The target is a MarR family transcriptional regulator: MSENKKYKRVSFEDQISLLLFACYATDPFSIADVREAVFDYHRSTVYSLLNEHVKSGFLERVEGTRYKATQYAKDIMNVKGELVA

The starting binder is a nanobody: EVQLVESGGGVVQPGGSLRLSCAASGFTVSDYVLYWYRQAAGIERELIATILSGGFIMYVDSVKGRFTISRDNSENTMYLQMNSLRAEDTGLYYCARRVVLDIFKKYWGQGTLVTVSS

This is the structural model for those sequences.
């Protein structure tokens, strides 16, 4: 990828992976948690993506620097197996 | 046992249409997040469409407006309707279901070949 950096976007698959990670998370998570578990985009890119998801209603902020999936996001993902059997 | 079998691939001219099928066994298609990927020669598999278990649908920008994902619970089958096909759509098309509690690991089909050539 050699396009102008200011136009670079998070891949479609990485966006889906973030939503899945958020819906499976049992505890609020941070930018660092996302960078370790999902993808290693720059912190500012992860910050922007997380806050767009907050604006869109998929995530909500908790404790100022952490995030969790909203019930709306969980409903549309309908994540099976989130509860321990 | 979870199995996925793709079909419906073939050779088509630019501007043409194909409908791919992903027949599922061992699970109910409406209960899981399902995916369509494609892989052109020499490049990595690309996620192109997903249907979430709740029915919400997302597409990669390059196929929006041309491809339509759907599912039919009575046939336990997912579909990908591909219209306005282009040469760059040529590749192996795979359906996949995610392994529960793993955001990366998937059950894969064997793939069906789509060739778009004039």
């Amino acid at each position: 990828m050699s396009e102008n950096k200011k136009y670079k976007r998070v891949s479609f698959e990485d966006q889906i992976s973030l939503l899945l990670f958020a819906c499976y998370a049992t505890d609020p998570f941070s930018i660092a948690d996302v960078r370790e578990a999902v993808f290693d985009y720059h912190r500012s890119t992860v910050y922007s993506l997380l806050n767009e998801h907050v604006k869109s209603g998929f995530l909500e902020r908790v404790e100022g620097t952490r995030y969790k999936a909203t019930q709306y996001a969980k409903d549309i993902m309908n994540v099976k197996g989130e509860l321990v059997a | 046992e979870v199995q996925l079998v793709e079909s419906g691939g073939g050779v088509v001219q630019p501007g043409g249409s194909l409908r791919l099928s992903c027949a599922a066994s061992g699970f109910t298609v409406s209960d899981y997040v399902l995916y369509w990927y494609r892989q052109a020669a020499g490049i990595e598999r690309e996620l192109i469409a997903t249907i979430l278990s709740g029915g919400f649908i997302m597409y990669v920008d390059s196929v929006k407006g041309r491809f339509t994902i759907s599912r039919d619970n009575s046939e336990n089958t997912m579909y990908l309707q591909m219209n306005s096909l282009r040469a760059e759509d040529t590749g192996l098309y795979y359906c996949a279901r995610r392994v529960v509690l793993d955001i990366f690991k998937k059950y894969w089909g064997q793939g069906t070949l789509v060739t778009v050539s004039s």

The site is largely helical and hydrophobic, including target F12, I16, L20, Y24, I76 and M77 alongside charged E13. Numbering is sequential along each chain, and every replacement is in the binder. All structures and binding outcomes are computed predictions, not measurements. Each design modifies the baseline, the best binder so far.

## Design 1

Problem: Binder S53 hydrogen-bonds to the backbone of target M77 and N78; V100 grazes target Y24 and G81. Tighter or looser binding after S to I at position 53 and V to L at position 100?

Solution: Much looser, the prediction says, and no reliable pose emerges. Losing serine's hydrogen-bonding hydroxyl may contribute.

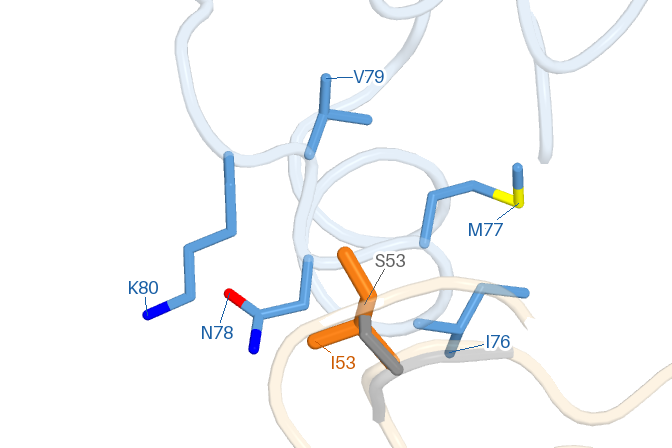
S to I at position 53 on the baseline pose, old side chain gray, new orange, and target M77 and N78 blue. Each close-up shows one of several predicted models, with close polar atoms joined by dashes; the text goes by what most predictions agree on, which may be fewer bonds.

## Design 2

Problem: In CDR3, R98 and L101 both touch and hydrogen-bond to target Y24. Should R to K at position 98 and L to I at position 101 enter affinity maturation?

Solution: No; predicted binding weakens. The pose is uncertain, but lysine may not reproduce arginine's contacts.

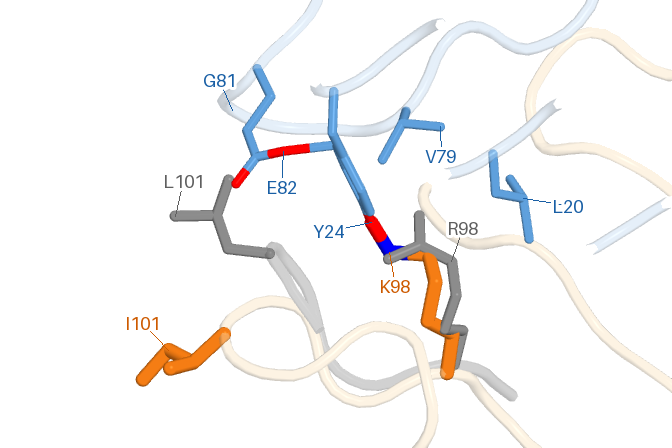
R to K at position 98 and L to I at position 101, with target L20 and Y24.

## Design 3

Problem: Binder L52 rests against target I76 and M77, and R98 against target L20 and Y24. Would L to N at position 52 and R to Y at position 98 compromise the hold?

Solution: Yes, the modelled hold loosens. Contacts are unresolved, though polar asparagine plausibly suits this hydrophobic patch poorly.

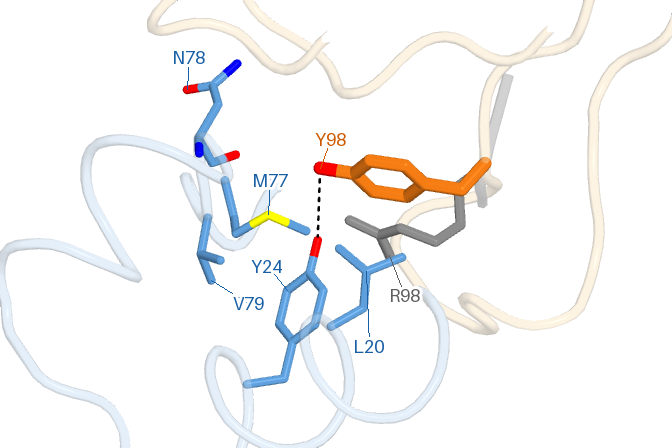
R to Y at position 98, with target L20 and Y24.

## Design 4

Problem: In CDR2, M58 covers target F12 and I16, while Y59 brushes F12. How does binding shift with M to A at position 58 and Y to I at position 59?

Solution: Downward, by prediction, with no dependable pose. Alanine may be too small to cover those residues.

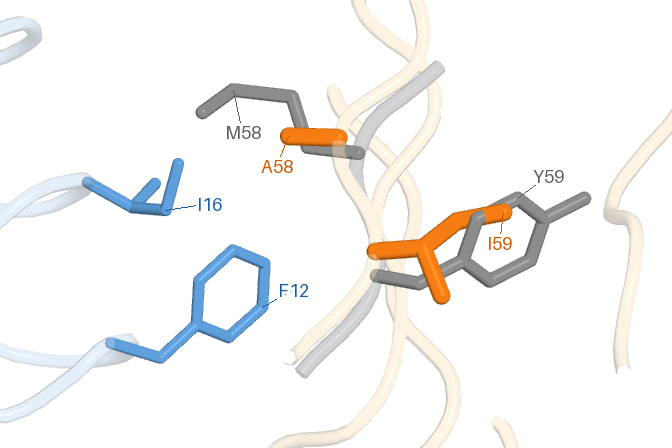
M to A at position 58 and Y to I at position 59, with target F12 and I16.

## Design 5

Problem: Binder Y59 skims target F12; I103 nestles against target L20, F21 and Y24. What happens with Y to W at position 59 and I to W at position 103?

Solution: Predicted binding falls sharply. Placement is unclear, but either tryptophan could crowd the interface.

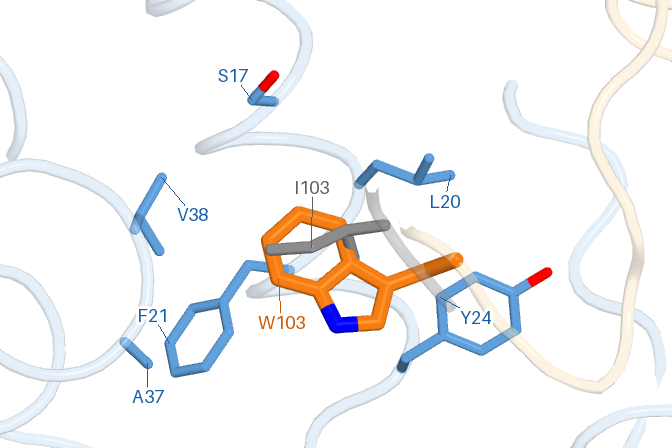
I to W at position 103, with target L20, F21 and Y24.

## Design 6

Problem: Binder M58 contacts target F12 and I16; R98 contacts target L20 and Y24. Rate M to L at position 58 with R to L at position 98: helps, hurts or neutral?

Solution: It helps predicted binding, and both replacements enter the baseline. The leucines keep those partners, although position 98 loses its hydrogen bond and binder L52 leaves target I76. Leucine may suit these nonpolar surfaces better than flexible methionine or charged arginine, but neither replacement is tested alone.

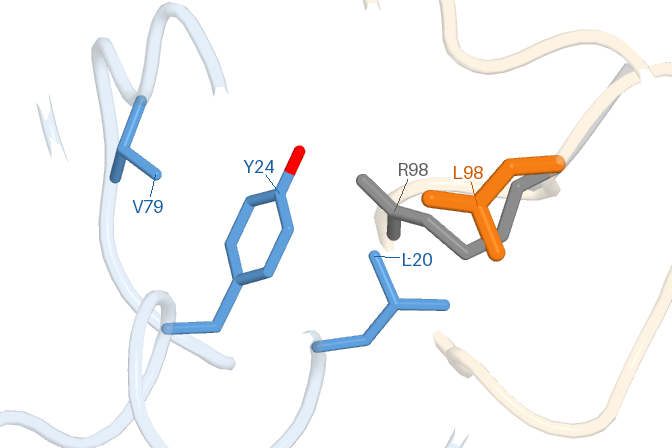
R to L at position 98, with target L20 and Y24.

## Design 7

Problem: Binder L58 covers target F12 and I16; I103 meets target L20, F21 and Y24. Tighter or looser after L to Y at position 58 and I to T at position 103?

Solution: Far looser in the model, with no trustworthy pose. Tyrosine may be too bulky, or threonine too small and polar.

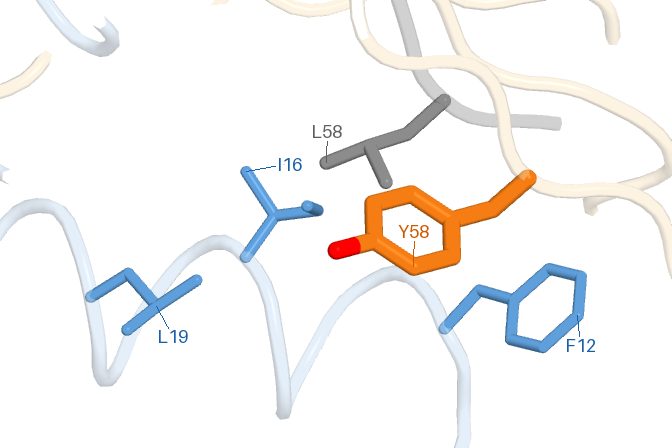
L to Y at position 58, with target F12 and I16.

## Design 8

Problem: Binder L98 touches target L20 and Y24; V100 has no stable partner. Should L to R at position 98 and V to P at position 100 go forward?

Solution: No; computed binding drops. The binder sits differently, with R98 touching target F12 and I16 and forming a salt bridge to target E13. P100 stays unengaged, but may reshape CDR3.

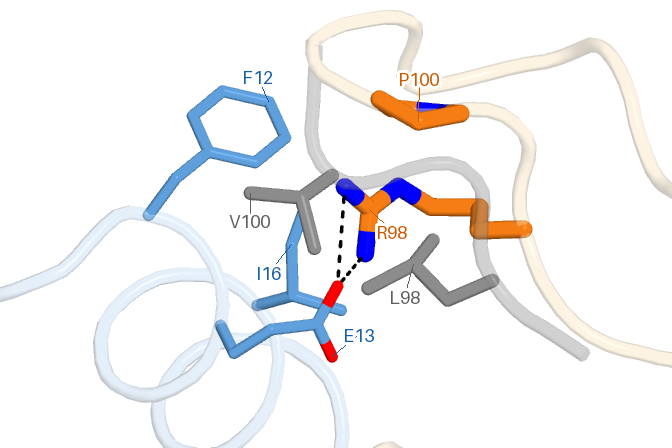
L to R at position 98 and V to P at position 100, with target F12, E13 and I16, baseline overlaid on the new pose.

## Design 9

Problem: Binder L98 lies against target L20 and Y24; D102 makes no lasting contact. Would L to R at position 98 and D to S at position 102 compromise the hold?

Solution: Yes, severely, the model predicts. Contacts are uncertain; arginine's charge may be unwelcome, or D102 may support the loop.

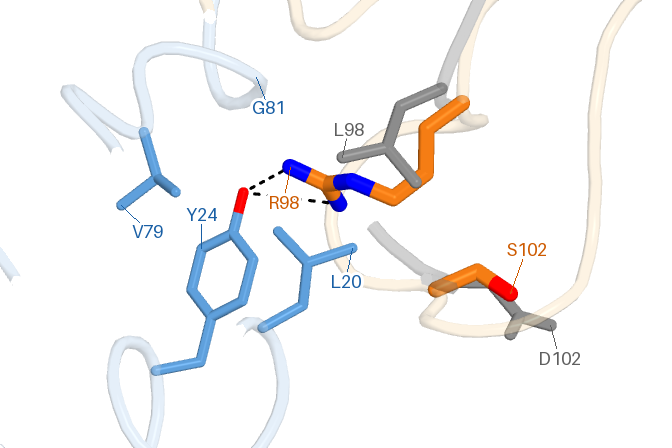
L to R at position 98 and D to S at position 102, with target L20 and Y24.

## Design 10

Problem: Binder S53 hydrogen-bonds to target M77's backbone; F104 leans on target V38. How does binding shift with S to L at position 53 and F to Q at position 104?

Solution: Steeply downward, as computed, without a clear pose. Losing either the hydroxyl or the aromatic packing could be responsible.

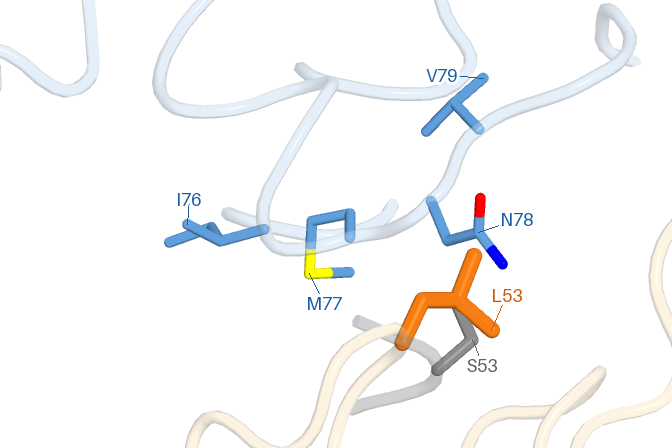
S to L at position 53 on the baseline pose, with target M77 and N78.

## Design 11

Problem: Binder T50 touches target I16; L98 touches target L20 and Y24. What happens with T to R at position 50 and L to F at position 98?

Solution: Expected binding plunges. The pose is unresolved, but both side chains grow, and arginine would bring charge to a nonpolar contact.

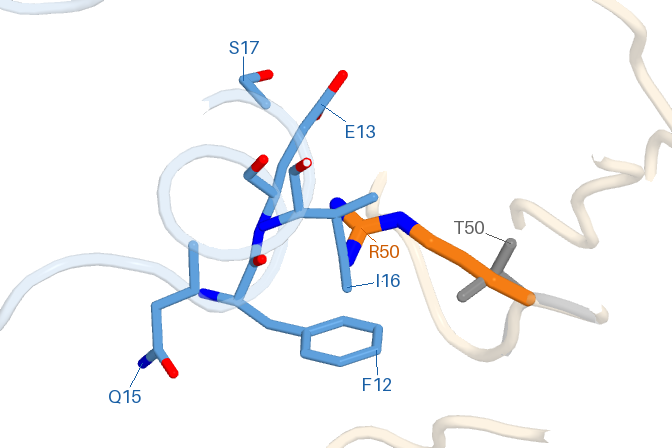
T to R at position 50 on the baseline pose, with target E13 and I16.

## Design 12

Problem: Binder L52 contacts target M77; Y59 grazes target F12. Rate L to D at position 52 with Y to L at position 59: helps, hurts or neutral?

Solution: It hurts predicted binding greatly, leaving placement uncertain. Burying aspartate beside methionine is probably costly.

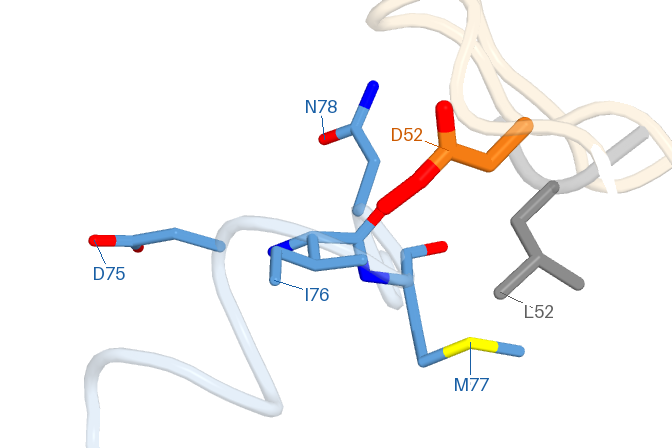
L to D at position 52, with target I76 and M77.

## Design 13

Problem: Binder L58 meets target F12 and I16; I103 meets target L20, F21 and Y24. Tighter or looser after L to I at position 58 and I to L at position 103?

Solution: Much looser by prediction, with no reliable pose. These side chains are isomers, so branching probably matters at one or both positions.

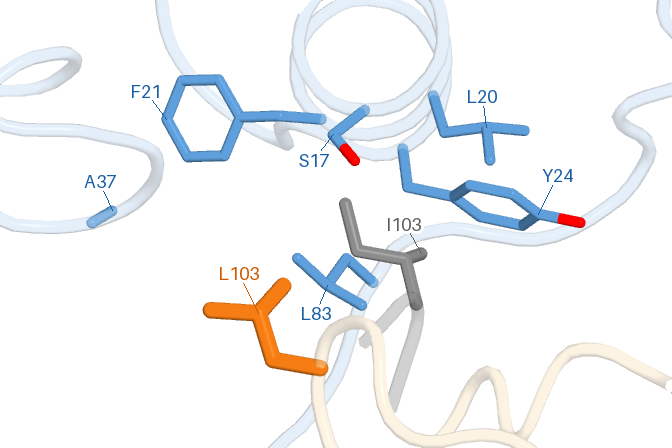
I to L at position 103, with target L20, F21 and Y24.

## Design 14

Problem: In CDR1, Y35 brushes target I16 and L20; binder I103 engages target L20, F21 and Y24. Should Y to N at position 35 and I to V at position 103 go forward?

Solution: No; modelled binding declines. The pose shifts: N35 grazes target L20, V103 has no steady partner, and framework Y37 and L47 lose packing against target E13 and I16, respectively. Valine may be too short to anchor CDR3.

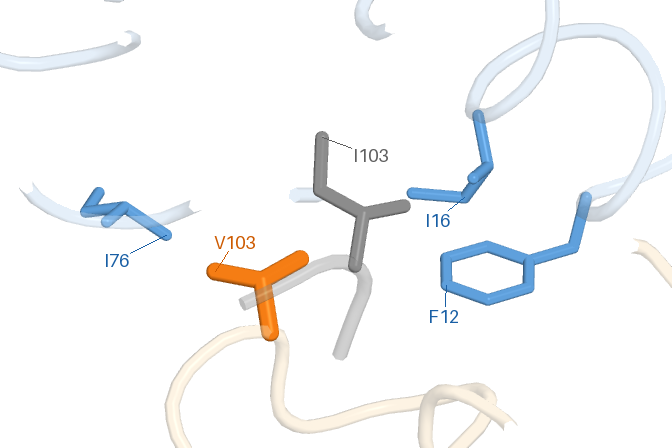
I to V at position 103, with target F12, I16 and I76, baseline overlaid on the new pose.

## Design 15

Problem: Binder Y59 skims target F12; K106 forms a salt bridge with target E13. Would Y to V at position 59 and K to H at position 106 compromise the hold?

Solution: Yes, a large loss is predicted. No clear pose emerges, but shorter, mostly neutral histidine probably cannot keep the bridge.

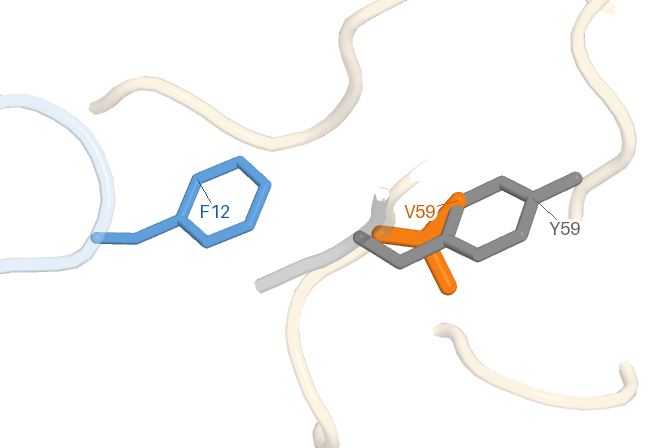
Y to V at position 59, with target F12.

## Design 16

Problem: Binder D31 lightly contacts target K80; S53 hydrogen-bonds to target M77's backbone. How does binding shift with D to E at position 31 and S to R at position 53?

Solution: Far downward in the model. Contacts are unresolved; arginine may not fit where serine does.

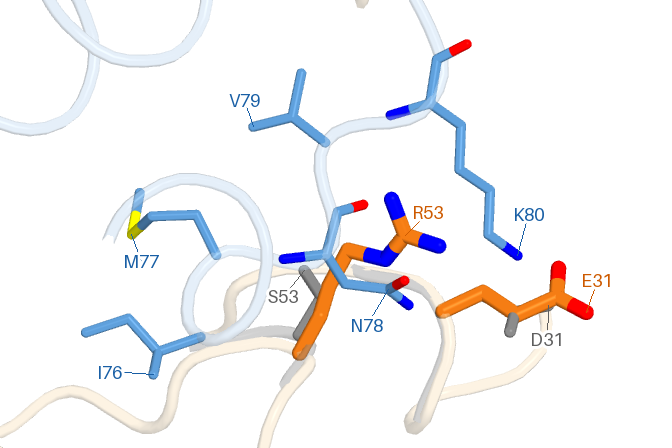
D to E at position 31 and S to R at position 53 on the baseline pose, with target M77 and K80.

## Design 17

Problem: Binder G54 shares a backbone hydrogen bond with target I76, which binder G55 grazes. What happens with G to Y at position 54 and G to V at position 55?

Solution: Predicted binding rises greatly, and both replacements enter the baseline. V55 packs against target I76, while Y54 has no steady contact. Binder S53 switches its hydrogen bond to target I76's backbone, and L52 gains target I16 and L20. Added packing and a less flexible CDR2 may explain the gain, which belongs to the pair.

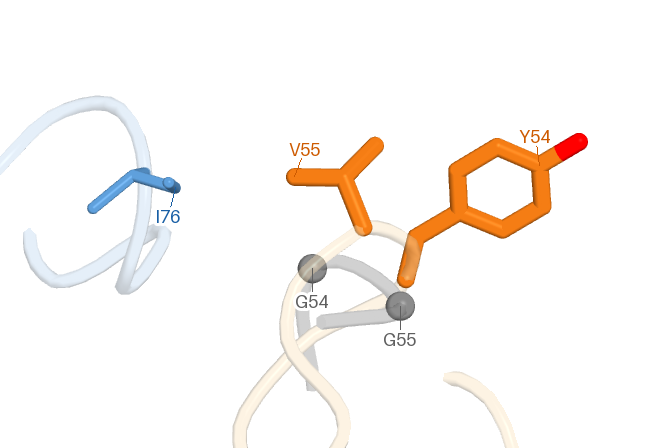
G to Y at position 54 and G to V at position 55, with target I76, previous baseline overlaid on the new pose.

## What the target wants

Design 17 is best overall, carrying Y54, V55, L58 and L98: EVQLVESGGGVVQPGGSLRLSCAASGFTVSDYVLYWYRQAAGIERELIATILSYVFILYVDSVKGRFTISRDNSENTMYLQMNSLRAEDTGLYYCARLVVLDIFKKYWGQGTLVTVSS

Its predicted binding far exceeds the start's, with moderate confidence in the interface.

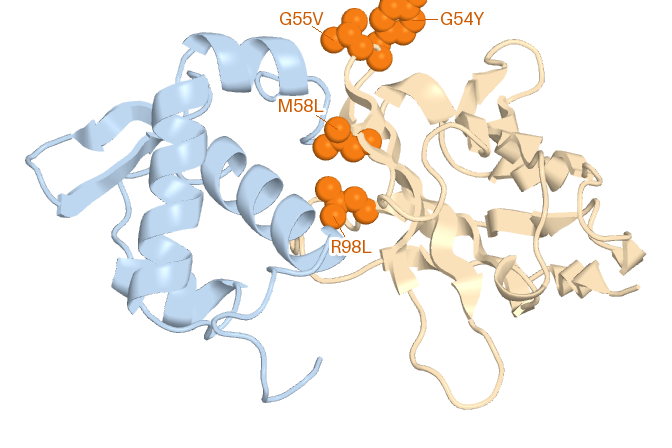
The final complex, target pale blue and binder pale orange, with side chains that differ from the start as orange spheres.

The predictions favor closely fitted hydrophobic side chains. Binder L47 and L58 cover target F12 and I16, while binder L52, V55 and F56 engage the patch around target I76 and M77. In CDR3, L98 meets target L20, I103 meets target L20, F21 and Y24, and F104 meets target A37 and V38. Polar groups have specific partners: small S53 bonds to the target backbone, and binder Y37 and K106 pair with target E13.

Because replacements come in pairs, single-position lessons remain inferences. The predictions favor keeping binder L58, Y59 and I103, since even similar side chains appear in poorer designs, and avoiding bulk at position 53, charge at positions 50, 52 and 98, and loss of the positive charge at position 106.